Interviewer: The target is a DUF2141 domain-containing protein from Cytophagales: MLILLSALSLFVSGEEPVKPPKKANLQIEIQNVRTMNGDVYIALFNVKNAFPEGKPMEGKKLEATDKSVQATFSVEPGDYAVAVYHDENGNGKMDKRMFGIPKEPYGFSNNFRPTMSAPKFSDCRFSVGDSGKLISIKLN

The starting nanobody is: QVQLQESGGGLVQPGGSLRLSCAASGTIVSKIDMGWYRQAPGKERELVASINKKGTPLYAESVEGRFTISRDNVKNTLYLQMNSLKPEDTAMYYCRDLDSRSWGQGTQVTVSS

Predicted structure:
């Protein structure tokens, strides 16, 4: 009975450890927080997410404590889009308010202002490189 | 009580350089997240550079490659080195302790020929 040790050894030796994805810092500053009530919701999307209506890649909730608030995400280098909503009433309804006639403050990356329809990912797209990025989004 | 005092602003020609300083008291600059903001006439105050507790800097696209944020832990001071200045960089510049949300009083930078 002949044992093929070389094939088994190559299989074990040939398995490379999975390298962790390289992460970069994305800092997002939200400007023009007009009232110190409720929460600011930040929704981060990559190209695979249905922007802006679908489930985001990651979200953060910040207390509305100052005219300017900020959050940091740890992300792989790549293309992203951001939607922001200030829930002044604290009702937690983010998705519905991003598509209708807005009654509460909102913002998008690139400070894109939709006119007739919901923004597309391409309207709000920005890139994060290996060094990270800082962006600012002004609430209307 | 955190106190922040900016200095180093002034009038400079396009293409020139300035170094802003932010002396801190009531906190330790190496233990907090800090940033430089600017406010141009008629515009909102915007974050242009930040440095976290670990010393990792981030920059807004408008200043990347031209501005450098740094700190001196012995002097307890935050810096902004501004090179290749443009008229668009004209603003009041503020340092901020991002943990306490404390602001400095600002220093004026004016870039004009």
């Amino acid at each position: 009975m002949l044992i093929l040790l070389s094939a088994l050894s190559l299989f074990v030796s040939g398995e490379e450890p999975v390298k962790p994805p390289k992460k970069a810092n994305l800092q997002i500053e939200i400007q023009n927080v007009r009232t110190m009530n409720g929460d600011v919701y930040i929704a981060l999307f990559n190209v695979k997410n249905a922007f802006p209506e679908g489930k985001p890649m990651e979200g953060k909730k910040l207390e509305a404590t100052d005219k300017s608030v900020q959050a940091t995400f740890s992300v792989e280098p790549g293309d992203y889009a951001v939607a922001v909503y200030h829930d002044e009433n604290g009702n937690g309804k983010m998705d519905k308010r991003m598509f209708g006639i807005p009654k509460e403050p909102y913002g998008f990356s690139n400070n894109f202002r939709p006119t007739m329809s919901a923004p597309k990912f391409s309207d709000c797209r920005f890139s994060v490189g290996d060094s990270g990025k800082l962006i600012s989004i002004k609430l209307n | 009580q955190v106190q922040l005092q900016e200095s180093g602003g002034g009038l400079v020609q396009p293409g020139g350089s300035l170094r802003l300083s932010c002396a801190a008291s009531g906190t330790i600059v190496s233990k907090i997240d800090m940033g430089w903001y600017r406010q141009a006439p008629g515009k909102e105050r915007e974050l242009v550079a930040s440095i976290n507790k670990k010393g990792t800097p981030l920059y807004a696209e408008s200043v990347e490659g031209r501005f450098t944020i740094s700190r001196d832990n012995v002097k307890n001071t935050l810096y902004l080195q501004m090179n290749s200045l443009k008229p668009e960089d004209t603003a009041m510049y503020y340092c901020r302790d991002l943990d306490s949300r404390s602001w400095g009083q600002g220093t004026q930078v004016t870039v004009s020929s």

Where do they meet?

Designer: Along several target strands and their adjoining loops. Structures and changes in binding are all computed rather than measured, and numbering is sequential along each chain. In the binder's framework, L47 lies against target E29 and L134. In CDR2, S50 hydrogen-bonds to target Q27 and L58 rests on target N25 and G132. In CDR3, R96 forms a salt bridge with target D66 and R101 hydrogen-bonds to target T65.

Interviewer: Is the binder's L98M+S100T variant a weaker or stronger partner?

Designer: Apparently neither, in the predictions, so the starting sequence remains the working design. In CDR3, L98 only grazes target Q27 and Q70, whereas M98 settles against Q70. Position 100 makes no lasting contact either way. Binder Y37 gains a hydrogen bond to target E29, without evident benefit.

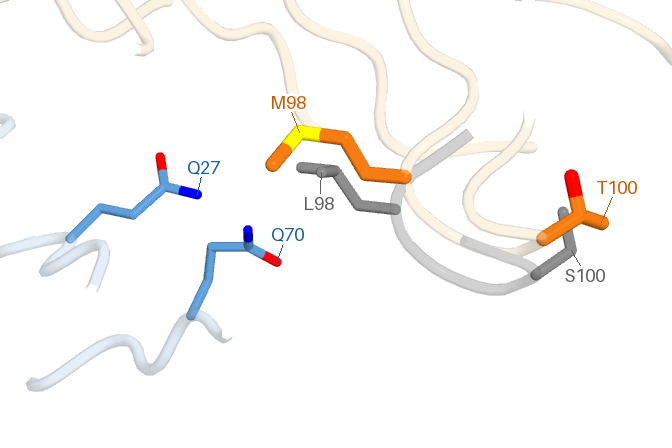
L98M+S100T near target Q27 and Q70, with old side chains gray, new ones orange and target residues blue. In every panel, a dashed line is a polar contact in that particular model; the text goes by what most predictions agree on, which may be fewer bonds.

Interviewer: Which way does binding move with L58F+L98I?

Designer: Sharply downward, as modelled. The variant cannot be placed reliably on the target, so its contacts are unknown. A ring may fit poorly where L58 meets target N25 and G132, but I98 could also be responsible.

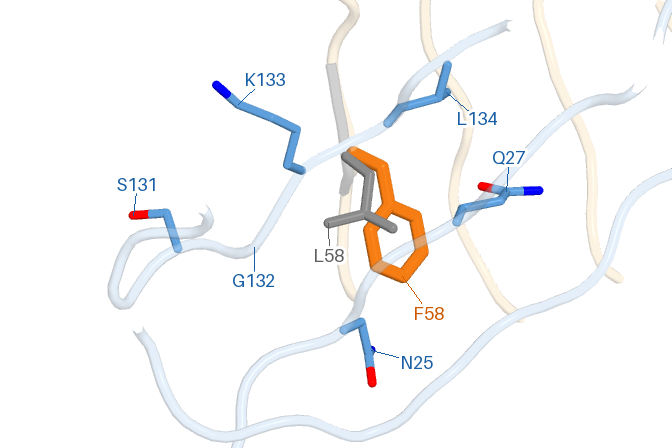
L58F overlaid on the earlier pose, near target N25, G132 and L134.

Interviewer: Is S50G+L58G favourable or unfavourable?

Designer: Strongly unfavourable in the prediction, with no dependable complex. Glycines remove both the hydroxyl that bonds to target Q27 and the leucine's packing surface, and may also loosen CDR2.

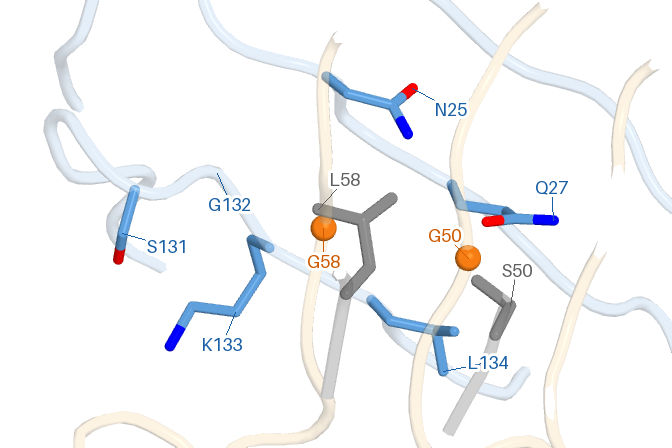
S50G+L58G near target N25, Q27 and G132.

Interviewer: Does K31L+R101Q make a weaker or stronger partner?

Designer: Much weaker, computationally, and its placement is uncertain. K31 in CDR1 has no stable target contact to lose. Shortening R101 might cost the bond to target T65, but the two effects cannot be separated.

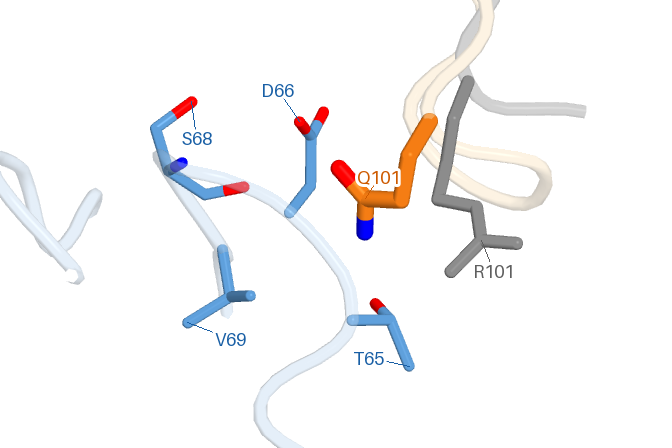
R101Q near target T65, D66 and S68.

Interviewer: In which direction does R96K+R101L take binding?

Designer: Predicted binding falls steeply, leaving no clear arrangement. Lysine keeps the charge but may not reach both target D66 and the S68 backbone as arginine's broad tip does. Leucine's side chain cannot hydrogen-bond to target T65.

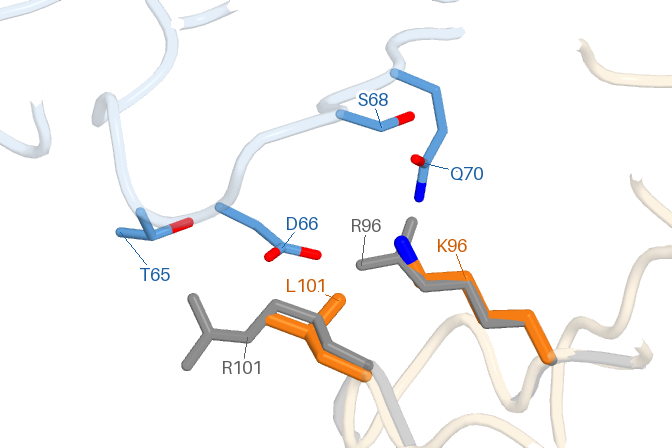
R96K+R101L overlaid on the earlier pose, near target T65, D66 and S68.

Interviewer: Does Y59W+R101D help or hurt?

Designer: It is predicted to hurt badly, with no trustworthy geometry. Binder Y59 bonds to target L134 backbone to backbone, which tryptophan could in principle preserve. Its bulk might interfere, or D101 might be repelled by target D66.

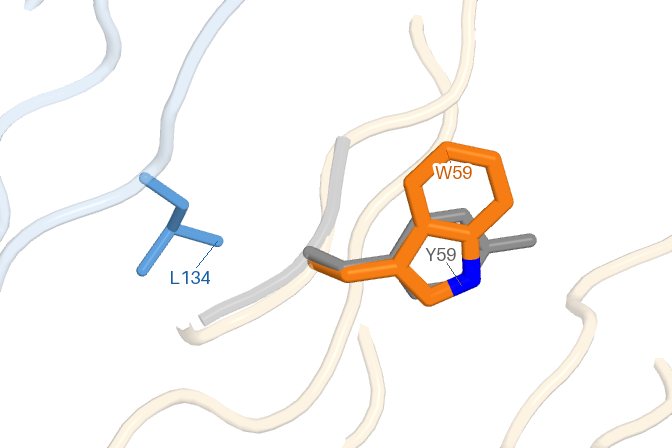
Y59W overlaid on the earlier pose, beside target L134.

Interviewer: Is L98M+R101N a weaker or stronger partner?

Designer: Stronger, the predictions suggest, and it becomes the working design. M98 rests against target Q70, which leucine only brushes, and binder L58 gains contact with target L134. Position 101 trades its hydrogen bond for light contact with target T65 and D66. Since L98M looks neutral alongside S100T, N101 may matter, although neither mutation appears alone.

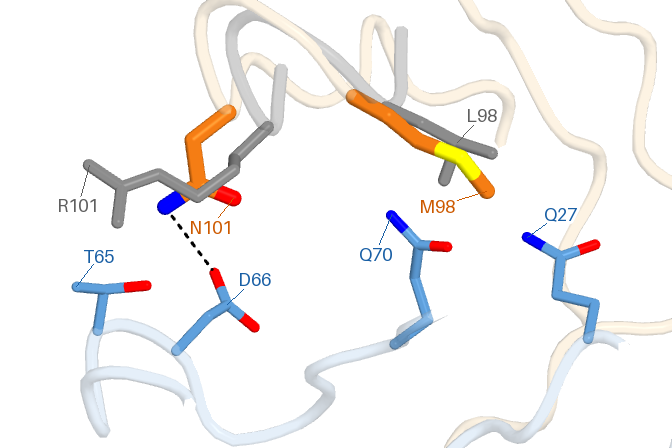
L98M+R101N near target T65, D66 and Q70.

Interviewer: Which way does binding go on adding N52L+Y59N?

Designer: Far upward, as computed, and both CDR2 mutations are carried forward. N52 only skims target N25, while L52 fits against it, plausibly burying more surface. Position 59 touches target L134 lightly before and after. The gain comes despite losing a salt bridge between binder E61 and target K133.

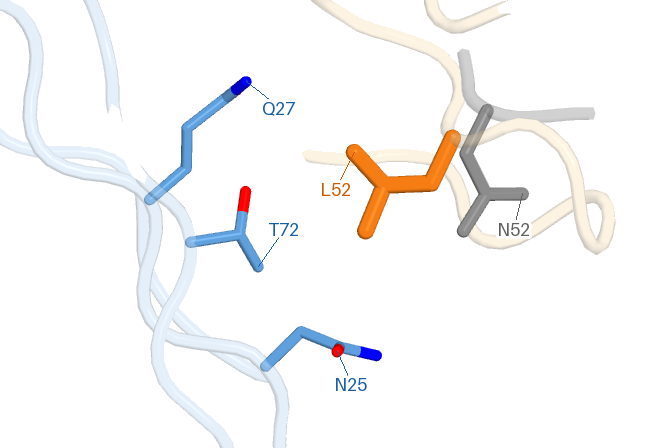
N52L near target N25, Q27 and T72.

Interviewer: Is L52E+R96A a favourable or unfavourable step?

Designer: Highly unfavourable by prediction, with no reliable fit. Glutamate puts a charge where leucine covers target N25. Alanine removes R96's links to target D66 and S68, along with the hydrogen bond it now makes to Q70. Either loss could suffice.

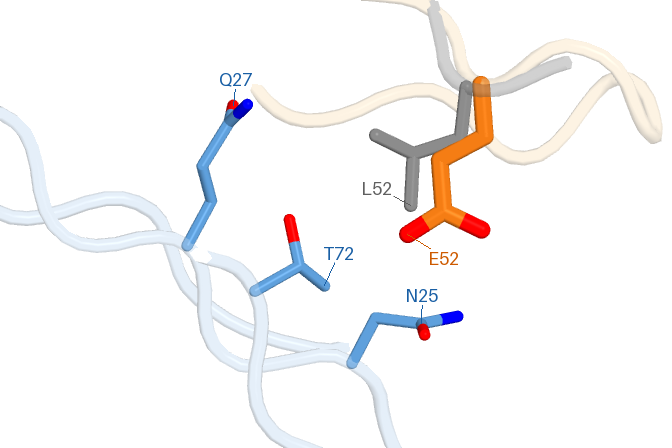
L52E overlaid on the earlier pose, near target N25, Q27 and T72.

Interviewer: Does S50D+T56Y weaken or strengthen the pairing?

Designer: It is expected to weaken it greatly, and the new contacts are unresolved. Aspartate may not replace serine's hydrogen bond to target Q27. Tyrosine adds considerable bulk in CDR2, where T56 just reaches target N25.

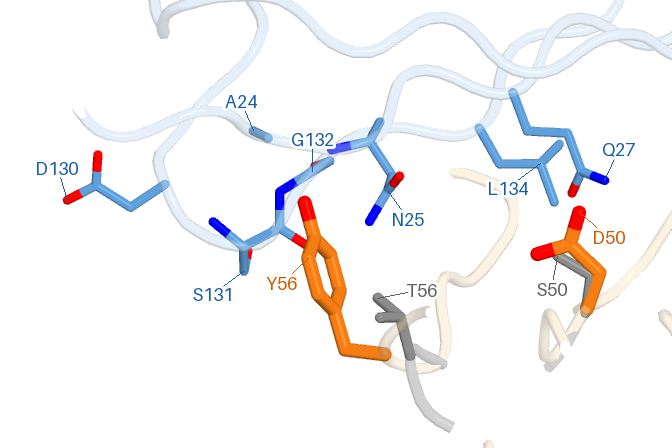
S50D+T56Y overlaid on the earlier pose, near target N25, Q27 and S131.

Interviewer: What direction does binding take with I32H+T56V?

Designer: Upward: modelled binding improves, and both join the working design. Position 32 in CDR1 has no persistent target contact either way, and valine grazes target N25 just as the similarly shaped threonine does. The contacts don't explain this gain.

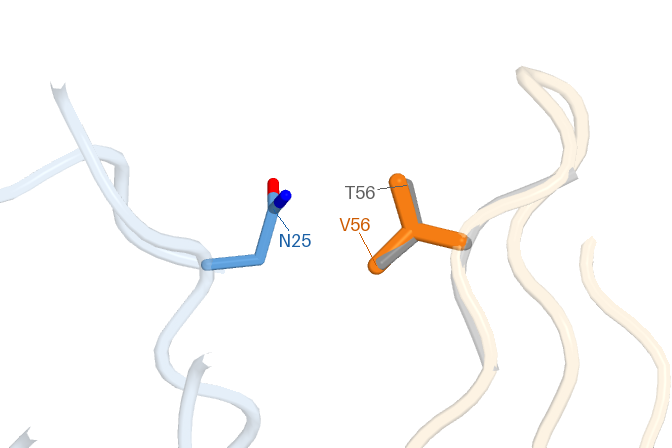
T56V beside target N25.

Interviewer: Is L52Y+R96F good or bad for binding?

Designer: Very bad, computationally, with no convincing placement. Phenylalanine cannot reproduce arginine's polar bonds to target D66, S68 and Q70, and tyrosine may be too large for leucine's spot against target N25.

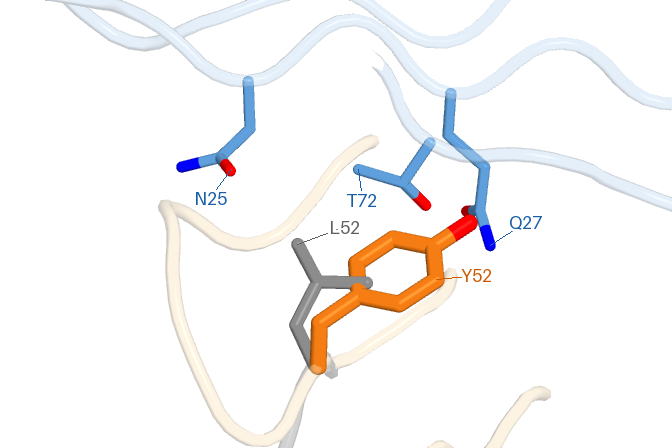
L52Y overlaid on the earlier pose, near target N25, Q27 and T72.

Interviewer: Is the L58Q+R96I variant weaker or stronger?

Designer: Far weaker, as predicted, and its orientation is unclear. L58 now lies across target G132, K133 and L134, where a polar amide may be less suitable. Isoleucine also removes the charge facing target D66.

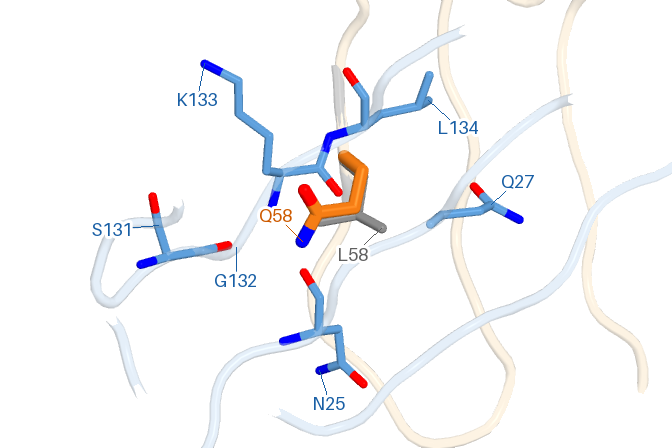
L58Q overlaid on the earlier pose, near target G132, K133 and L134.

Interviewer: Does binding rise or fall with N59K+R96Y?

Designer: It falls a long way in the prediction, without a settled complex. N59 has only faint contact with target L134, so losing R96's salt bridge seems the likelier cause, though lysine's added charge may contribute.

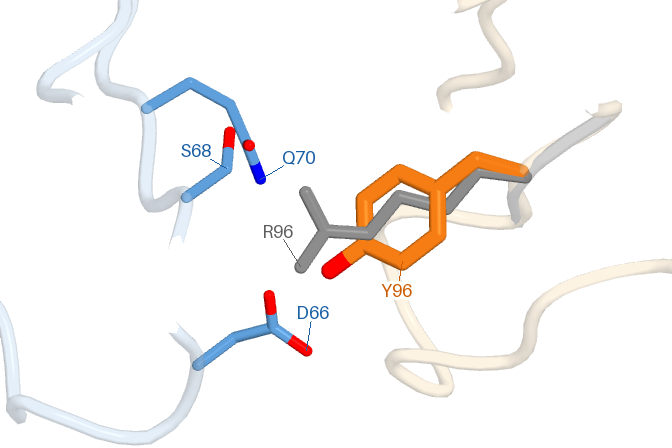
R96Y overlaid on the earlier pose, near target D66, S68 and Q70.

Interviewer: Is L58A+R96P favourable or unfavourable?

Designer: Markedly unfavourable, as modelled, with no contacts that can be trusted. Alanine offers little to cover target G132 through L134. Proline gives up arginine's bonds and may distort the backbone entering CDR3.

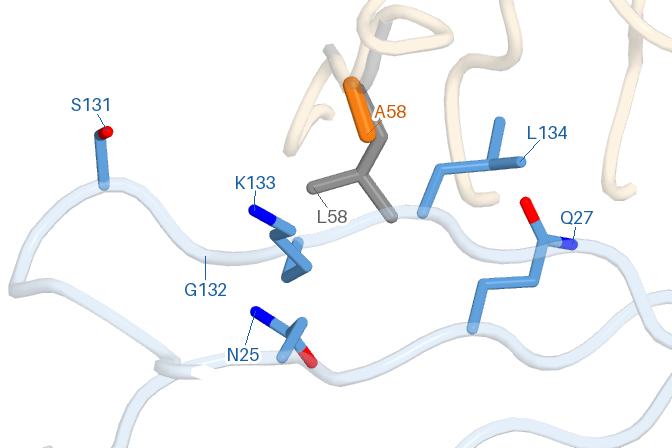
L58A overlaid on the earlier pose, near target G132, K133 and L134.

Interviewer: Does L52N+P57Q give a weaker or stronger partner?

Designer: Weaker, the calculation suggests. Restoring asparagine reduces the packing against target N25 to a light touch, and Q57 loses proline's slight contact with target S131. Binder E44 gains contact with target K138 but evidently does not compensate. This supports a role for L52, although losing proline's rigidity could also matter.

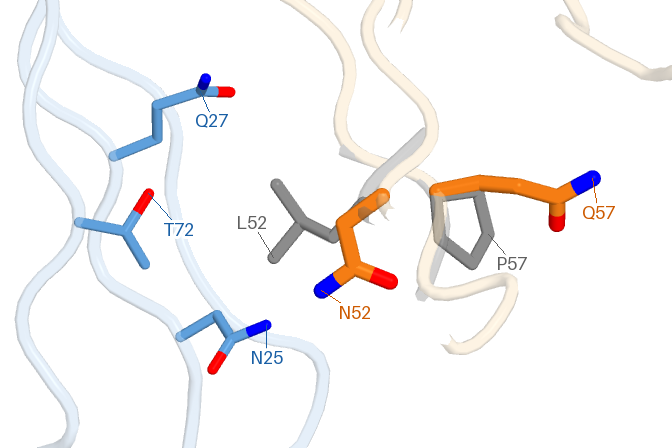
L52N+P57Q near target N25, Q27 and T72.

Interviewer: Which way does D33E+L58I shift binding?

Designer: Steeply downward by prediction, with no assured placement. D33 in CDR1 hardly reaches target T72, and glutamate lengthens it. Isoleucine branches closer to the backbone than leucine and may sit poorly on target G132 through L134. Both mutations are conservative, so shape may be the issue.

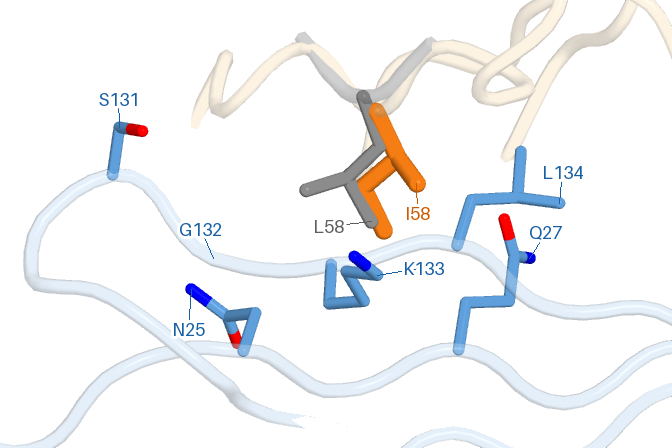
L58I overlaid on the earlier pose, near target G132, K133 and L134.

Interviewer: Which design comes out best overall?

Designer: The one carrying I32H+N52L+T56V+Y59N+L98M+R101N. It has a confidently modelled interface and is predicted to bind far better than the start: QVQLQESGGGLVQPGGSLRLSCAASGTIVSKHDMGWYRQAPGKERELVASILKKGVPLNAESVEGRFTISRDNVKNTLYLQMNSLKPEDTAMYYCRDMDSNSWGQGTQVTVSS

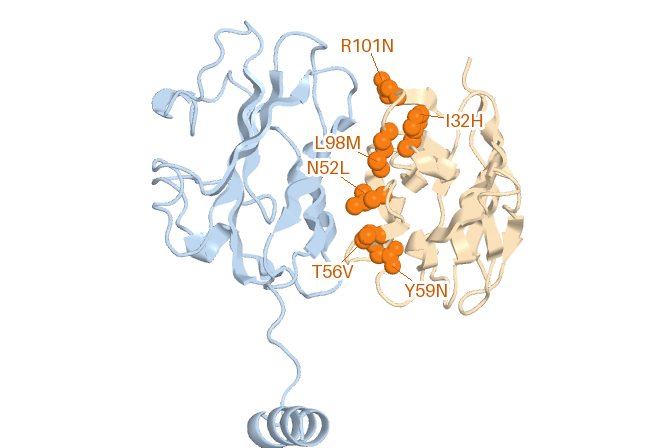
The whole final complex, with the target pale blue, the binder pale orange and side chains that differ from the start as orange spheres.

Interviewer: What does this target want from a binder?

Designer: The predictions favour aliphatic packing from CDR2 and a polar network from CDR3. In CDR2, that means leucine at 52 against target N25 and leucine at 58 across target G132 through L134. Beside them, small S50 hydrogen-bonds to target Q27, and K54 to target N25.

In CDR3, they favour arginine at 96, linking target D66, S68 and Q70, and flexible methionine at 98 against Q70. Neutral asparagine at 101 ends up bonding to the target's T65 backbone and resting on D66. The framework contributes too: Y37 and W103 hydrogen-bond to target Q70 and D66 respectively, E44 meets target N32, and L47 covers target E29 and L134.

The predictions argue against replacing R96 or L58, even conservatively, and against putting acidic side chains at binder positions 50, 52 or 101. Every such variant fares much worse, though each carries two mutations, so the blame on any single position remains an inference.